The target was thiol reductase thioredoxin from Lactobacillus.

Target sequence: MNAKKADHLFTKKDRKDRYLYIGRPTCYYCRQYSPVLKDFSKLIKHKLYYLDVSASSKNDSYAFDVLQIPGTPTVMRINNGDVANAWVGGGKSASELYSFLKNN

Starting nanobody, numbered sequentially along the chain: QVQLQESGGGLVQPGGSLRLSCAASGSISSNDIVGWYRQAPGKQREPVAISHSAREIQYAEPVKGRFTISRDNAQNKVYLQMNSLKPEDTAVYYCWLFSISLSKFSWGQGTQVTVSS

All structures and outcomes described here came from computational models, and none was measured in the laboratory.

The first variant combined S53T in CDR2 with S103G in CDR3 and was predicted to boost binding. Binder S53 had made no steady contact, whereas threonine just reached target F100. Binder S103 had rested against target D82 and V83 and hydrogen-bonded to the V83 backbone, while glycine only grazed V83. Binder I100 also gained contact with target N85. Glycine's flexibility may have helped CDR3 settle, but neither edit could be credited alone. Both were carried forward in the current lead.

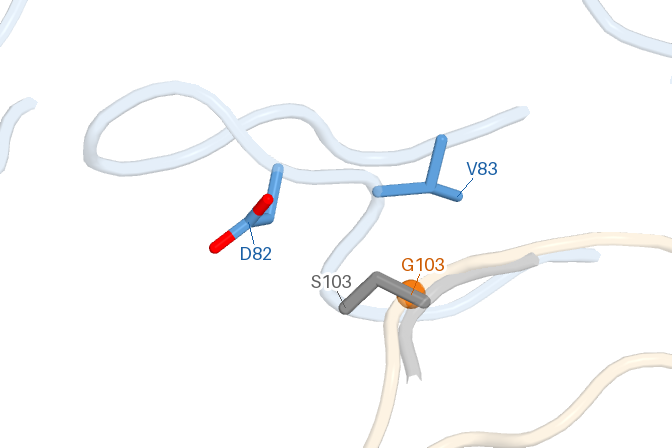
S103G beside target D82 and V83, with the old side chain in gray, the new one in orange and target residues in blue. In every panel, a dashed line is a polar contact in that particular model; the text goes by what most predictions agree on, which may be fewer bonds.

With F105Y in CDR3, computed binding went down sharply. Binder F105 had nestled among target Q68, I69, P70, M76, V83 and A86, a largely nonpolar pocket. The tyrosine variant could not be placed reliably on the target. Its added hydroxyl probably needed both room and a hydrogen-bond partner that this pocket could not offer.

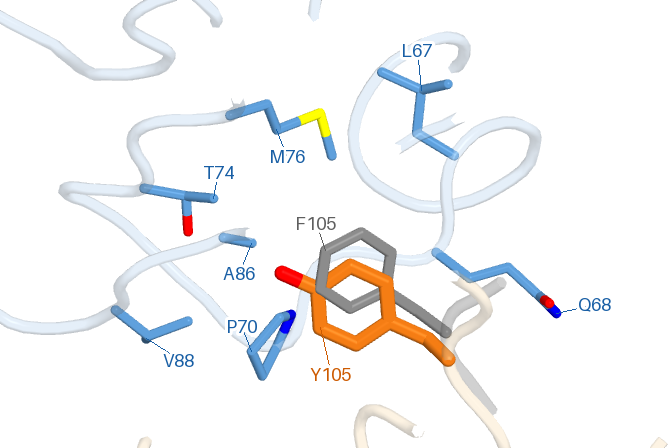
F105Y with nearby target residues, including L67, P70, M76 and A86.

I50M, in CDR2, gave a poorer predicted binder. Isoleucine had leaned on target V88, and the longer methionine reached W87 as well. Elsewhere, binder Y37 and R45 gained hydrogen bonds to the target backbone, but binder H52 lost target W87, I33 traded target A86 for F100, and Q44 lost its hydrogen bond to target R24. Methionine's extra reach may have come at the cost of unsettling its neighbors.

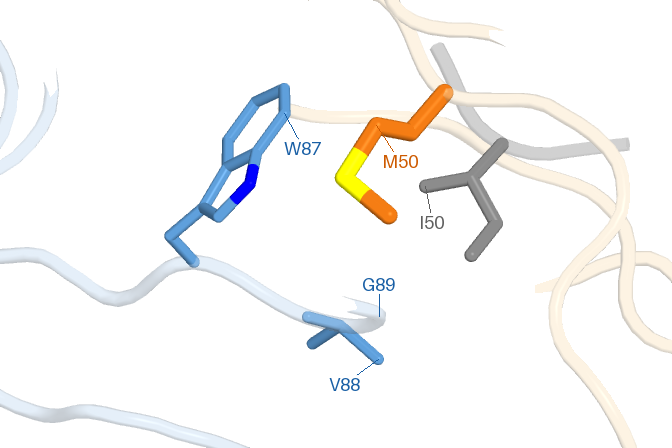
I50M next to target W87, V88 and G89.

The variant with W96H, at the base of CDR3, ranked higher. Tryptophan had covered target P70 and V88. The smaller histidine kept P70 and formed a hydrogen bond to the backbone of target Q68, while binder F105 gained target L67. That new bond plausibly outweighed the losses, which included binder I50 against target V88 and binder I100 against target N85. W96H joined the current lead.

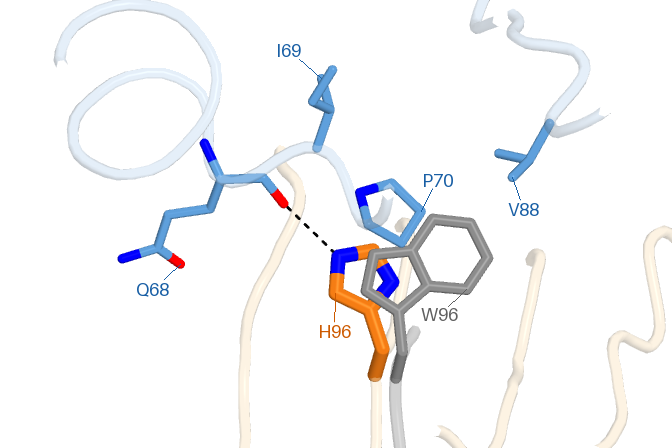
W96H among target Q68, I69, P70 and V88.

Q58V, in CDR2, was predicted to diminish binding. Glutamine had brushed target W87, V88 and G90, whereas valine made no lasting contact. A long, polar side chain probably suited this edge of the interface better than a short, nonpolar one that could not span the gap.

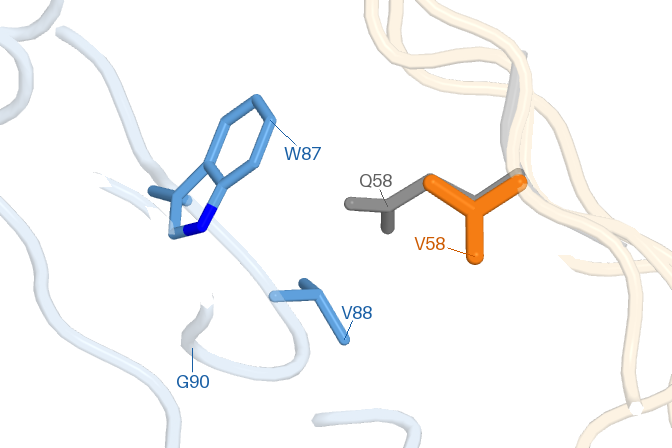
Q58V near target W87, V88 and G90.

The CDR3 edit L102P ranked far lower. Leucine and proline each made only glancing contact with target D82, and binder F98 even gained target A86, so the contacts did not explain the drop. Proline restricts the backbone and removes its amide hydrogen, which may have strained the loop.

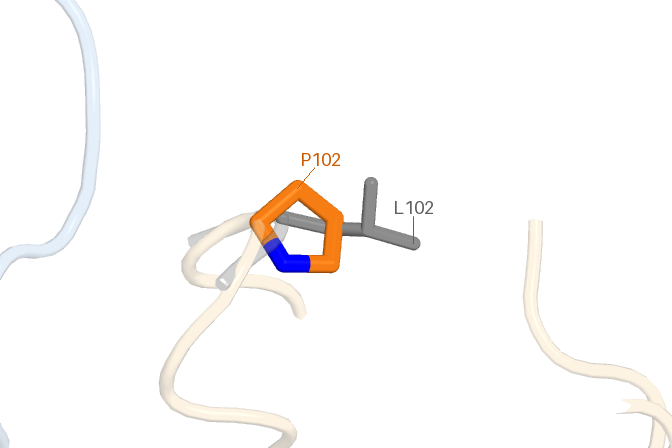
L102P, with no target residue close enough to be drawn.

H96Y made a much poorer predicted binder. Tyrosine still lay against target P70 but lacked histidine's hydrogen bond to the Q68 backbone. Binder I100 regained target N85, while binder F105 lost target L67, M76 and V83. The longer ring seemed both to miss the bond and to disturb the neighboring phenylalanine in its pocket.

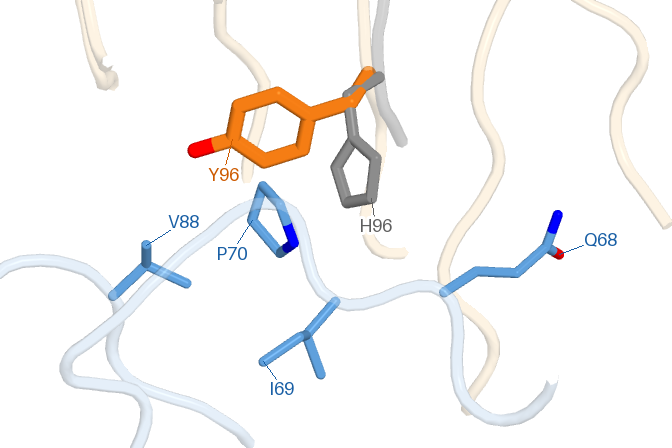
H96Y with target Q68, I69, P70 and V88.

Computed binding fell steeply with G103V in CDR3. Glycine had lightly touched target D82 and V83, but valine held no steady contact, and the nanobody shifted on the target. Binder I33 and I50 gained target V88, while binder H96 lost its bond to target Q68 and binder F98 lost target N85. A branched side chain may not have fitted the shape that CDR3 adopted here.

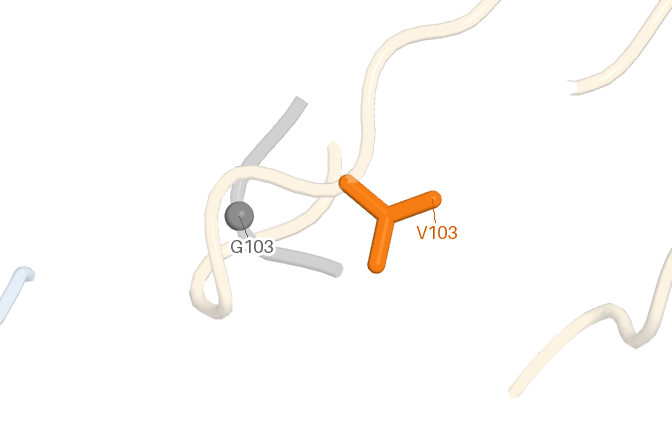
G103V, with the old binder laid onto the new pose and no target residue close enough to be drawn.

The paired CDR3 edits F98H and I100M were predicted to diminish binding greatly. Binder F98 had contacted target V83 and N85, and binder I100 had contacted target N104. After the edits, the model found no dependable binding arrangement. A polar histidine might have been a poor match for target V83, although its effect could not be separated from that of the methionine.

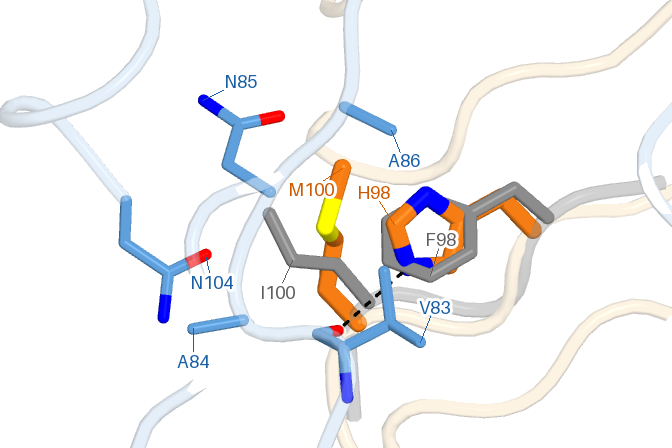
F98H and I100M near target V83, A84, N85, A86 and N104.

A variant combining H52W in CDR2 with H96Y ranked far below the current lead. Binder H52 had rested on target W87 and V88 and hydrogen-bonded to the V88 backbone, much as H96 bonded to the backbone of target Q68. With larger rings replacing both histidines, the modelled complex became uncertain. H96Y had already been costly alone, so the result said little about H52W itself.

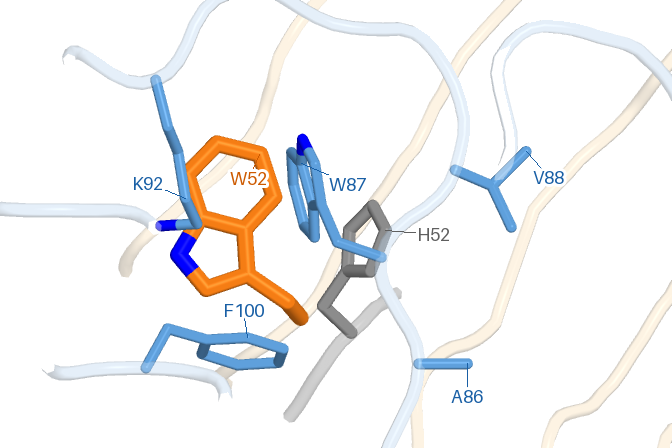
H52W with target A86, W87, V88, K92 and F100.

G103S together with F105K, both in CDR3, sent computed binding far down. Binder G103 had skimmed target D82 and V83, and F105 had filled the pocket extending from target L67 to A86. No trustworthy placement emerged for the variant. Serine had been accommodated in the starting nanobody, so a charged lysine in a nonpolar pocket was the likelier cause, though it was not tried alone.

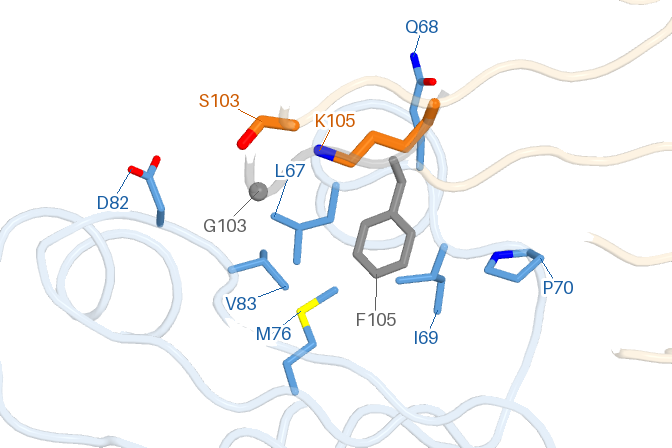
F105K and G103S with target residues including L67, I69, P70, M76, D82 and V83.

G103F was a far poorer predicted binder. Phenylalanine pressed against target D82 and V83 more fully than glycine had, but binder F105 lost V83 and binder I100 lost target N104. The new ring may have competed with F105 for the same surface, so added contact at one position did not mean a better interface.

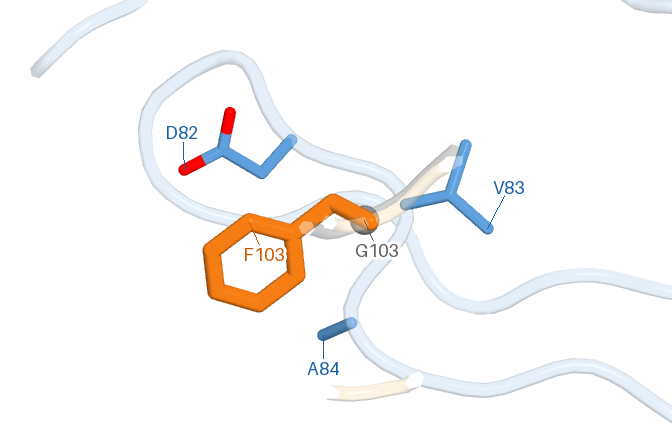
G103F beside target D82, V83 and A84.

G103I also ranked much lower. Where glycine had sat lightly against target D82 and V83, isoleucine left the nanobody without a well-defined position. Together with the valine and phenylalanine variants, this suggested that the loop needed a very small residue here, for either clearance or backbone freedom.

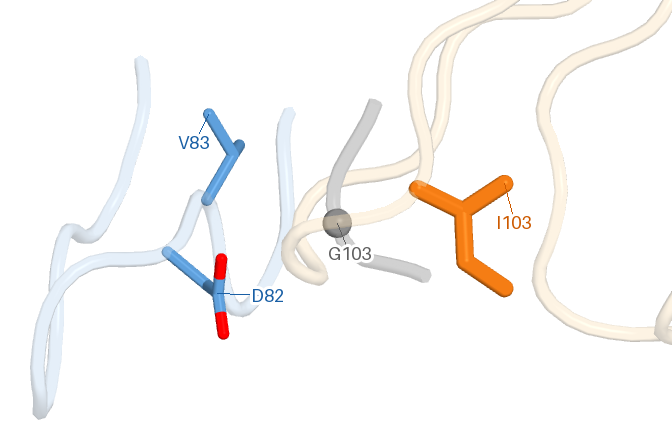
G103I laid onto the earlier design's pose, near target D82 and V83.

F98L, in CDR3, was predicted to boost binding substantially. Leucine touched the same target residues as phenylalanine, V83 and N85, and the differences lay elsewhere. In CDR2, binder I50, T53 and Q58 gained contact with target V88, F100 and W87, respectively, while binder I100 lost target N104 and F105 lost target P70. The smaller side chain may have preserved the nonpolar contact while letting CDR2 sit closer. F98L became part of the current lead.

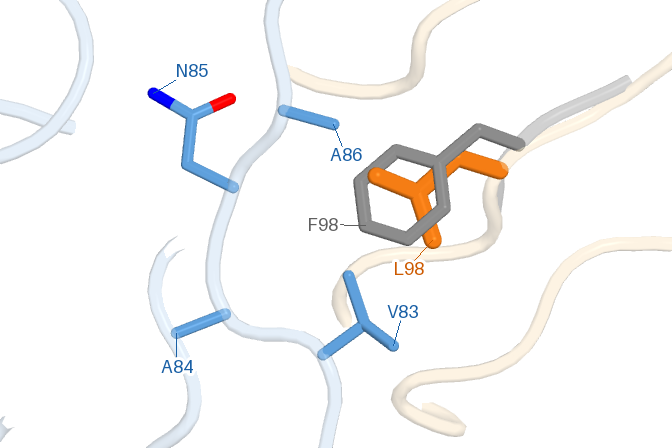
F98L against target V83, A84, N85 and A86.

With I33P in CDR1 and T53M in CDR2, computed binding dropped markedly. Isoleucine had rested on target A86, whereas proline only grazed N85 and A86. Methionine kept threonine's contact with target F100 and added N85, N103 and N104. Binder E56 gained contact with target K92, and binder F105 lost target L67. Proline may have distorted CDR1, or methionine may have fitted poorly among the polar asparagines, but the variant could not distinguish these possibilities.

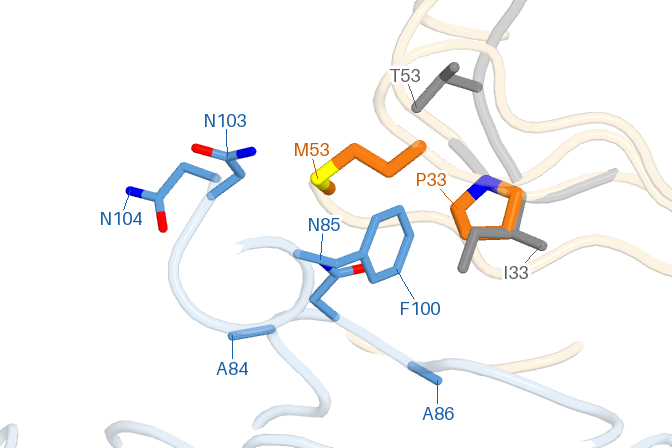
T53M and I33P near target A84, N85, A86, F100, N103 and N104.

The H96V variant ranked far lower than the current lead. Valine hardly reached target P70, and its side chain could not hydrogen-bond to the Q68 backbone. Binder W107 gained a bond to that backbone, and Q58 to that of target G90, but binder T53, E56 and L98 lost contacts. Since tryptophan had also fared worse than histidine, smaller size alone was unlikely to explain histidine's advantage, and its well-placed polar ring probably mattered.

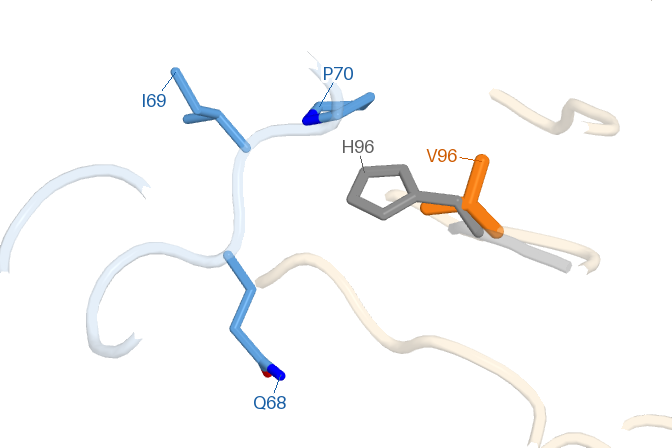
H96V beside target Q68, I69 and P70.

I50L in CDR2 combined with F105Y gave a much poorer predicted binder. Binder I50 had contacted target V88, and F105 had occupied its pocket, but the edited nanobody could not be docked with any certainty. F105Y alone had done the same to an earlier lead, so the hydroxyl was a sufficient explanation and the effect of leucine remained unknown.

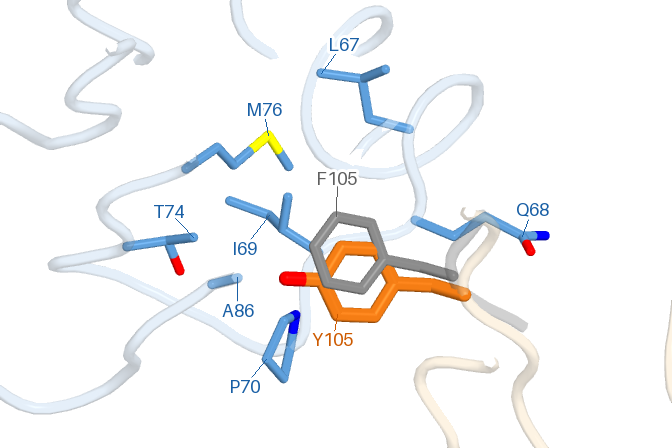
F105Y with surrounding target residues, including L67, I69, P70, M76 and A86.

S106T, in CDR3, left computed binding essentially unchanged. Serine and threonine each made only faint contact with target Q68, so the added methyl group apparently had little to gain or disturb. The edit was not carried forward.

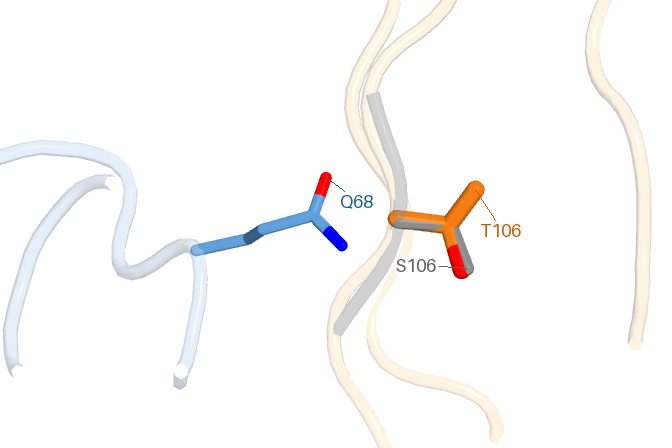
S106T near target Q68.

H96Y, now made on the lead containing L98, was predicted to diminish binding severely. Tyrosine again kept target P70 but lost the bond to the Q68 backbone. Binder F105 gained P70 while losing target L67 and M76, and binder L98 lost target N85. New hydrogen bonds from binder Q58 and W107 evidently did not compensate. The preference for histidine therefore held with either phenylalanine or leucine at binder position 98.

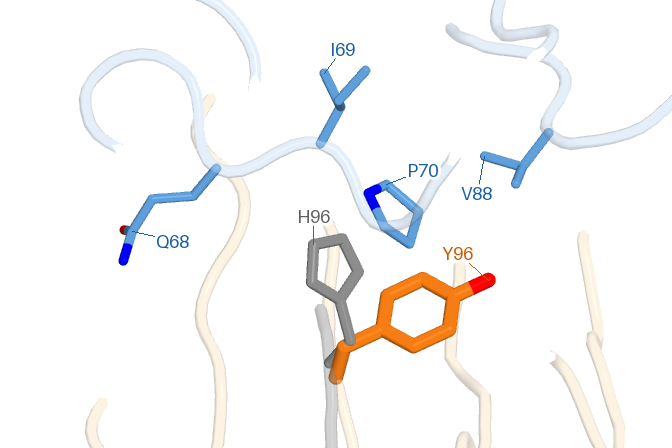
H96Y alongside target Q68, I69, P70 and V88.

The best design overall carried S53T, W96H, F98L and S103G. It was a far better predicted binder than the starting nanobody, and its interface was modelled with confidence.

Final sequence: QVQLQESGGGLVQPGGSLRLSCAASGSISSNDIVGWYRQAPGKQREPVAISHTAREIQYAEPVKGRFTISRDNAQNKVYLQMNSLKPEDTAVYYCHLLSISLGKFSWGQGTQVTVSS

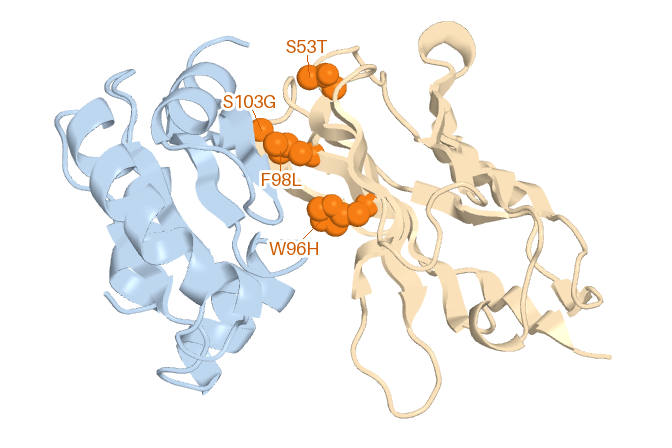
The whole final complex, with the target in pale blue, the binder in pale orange and the side chains that differ from the start as orange spheres.

For this target, the predictions favored a nonpolar anchor supported by hydrogen bonds to exposed backbone. The anchor was binder F105, a plain aromatic ring among target L67, Q68, I69, M76, V83 and A86. Beside it, position 96 favored histidine, which touched target P70 and bonded to the Q68 backbone, with framework Y37 and W107 also covering P70. Position 98 favored leucine over phenylalanine against target V83 and N85. Glycine at 103 accompanied the best designs, and in the final one its backbone hydrogen-bonded to that of target V83.

CDR2 held the other side of the interface. There the predictions favored a branched, nonpolar I50 against target V88 and a long, polar Q58 beside target W87. The final design also retained binder H52 bonded to the V88 backbone, T53 against target F100 and E56 in a salt bridge with target K92, although none of these was varied alone.

The changes to avoid, according to the predictions, were a hydroxyl or probably a charge at binder position 105, a branched or bulky residue at 103, proline at 102, and replacements at 96 that gave up the backbone bond. Larger side chains that merely touched more of the target tended to displace other contacts, while compact residues that left CDR3 room to settle were favored.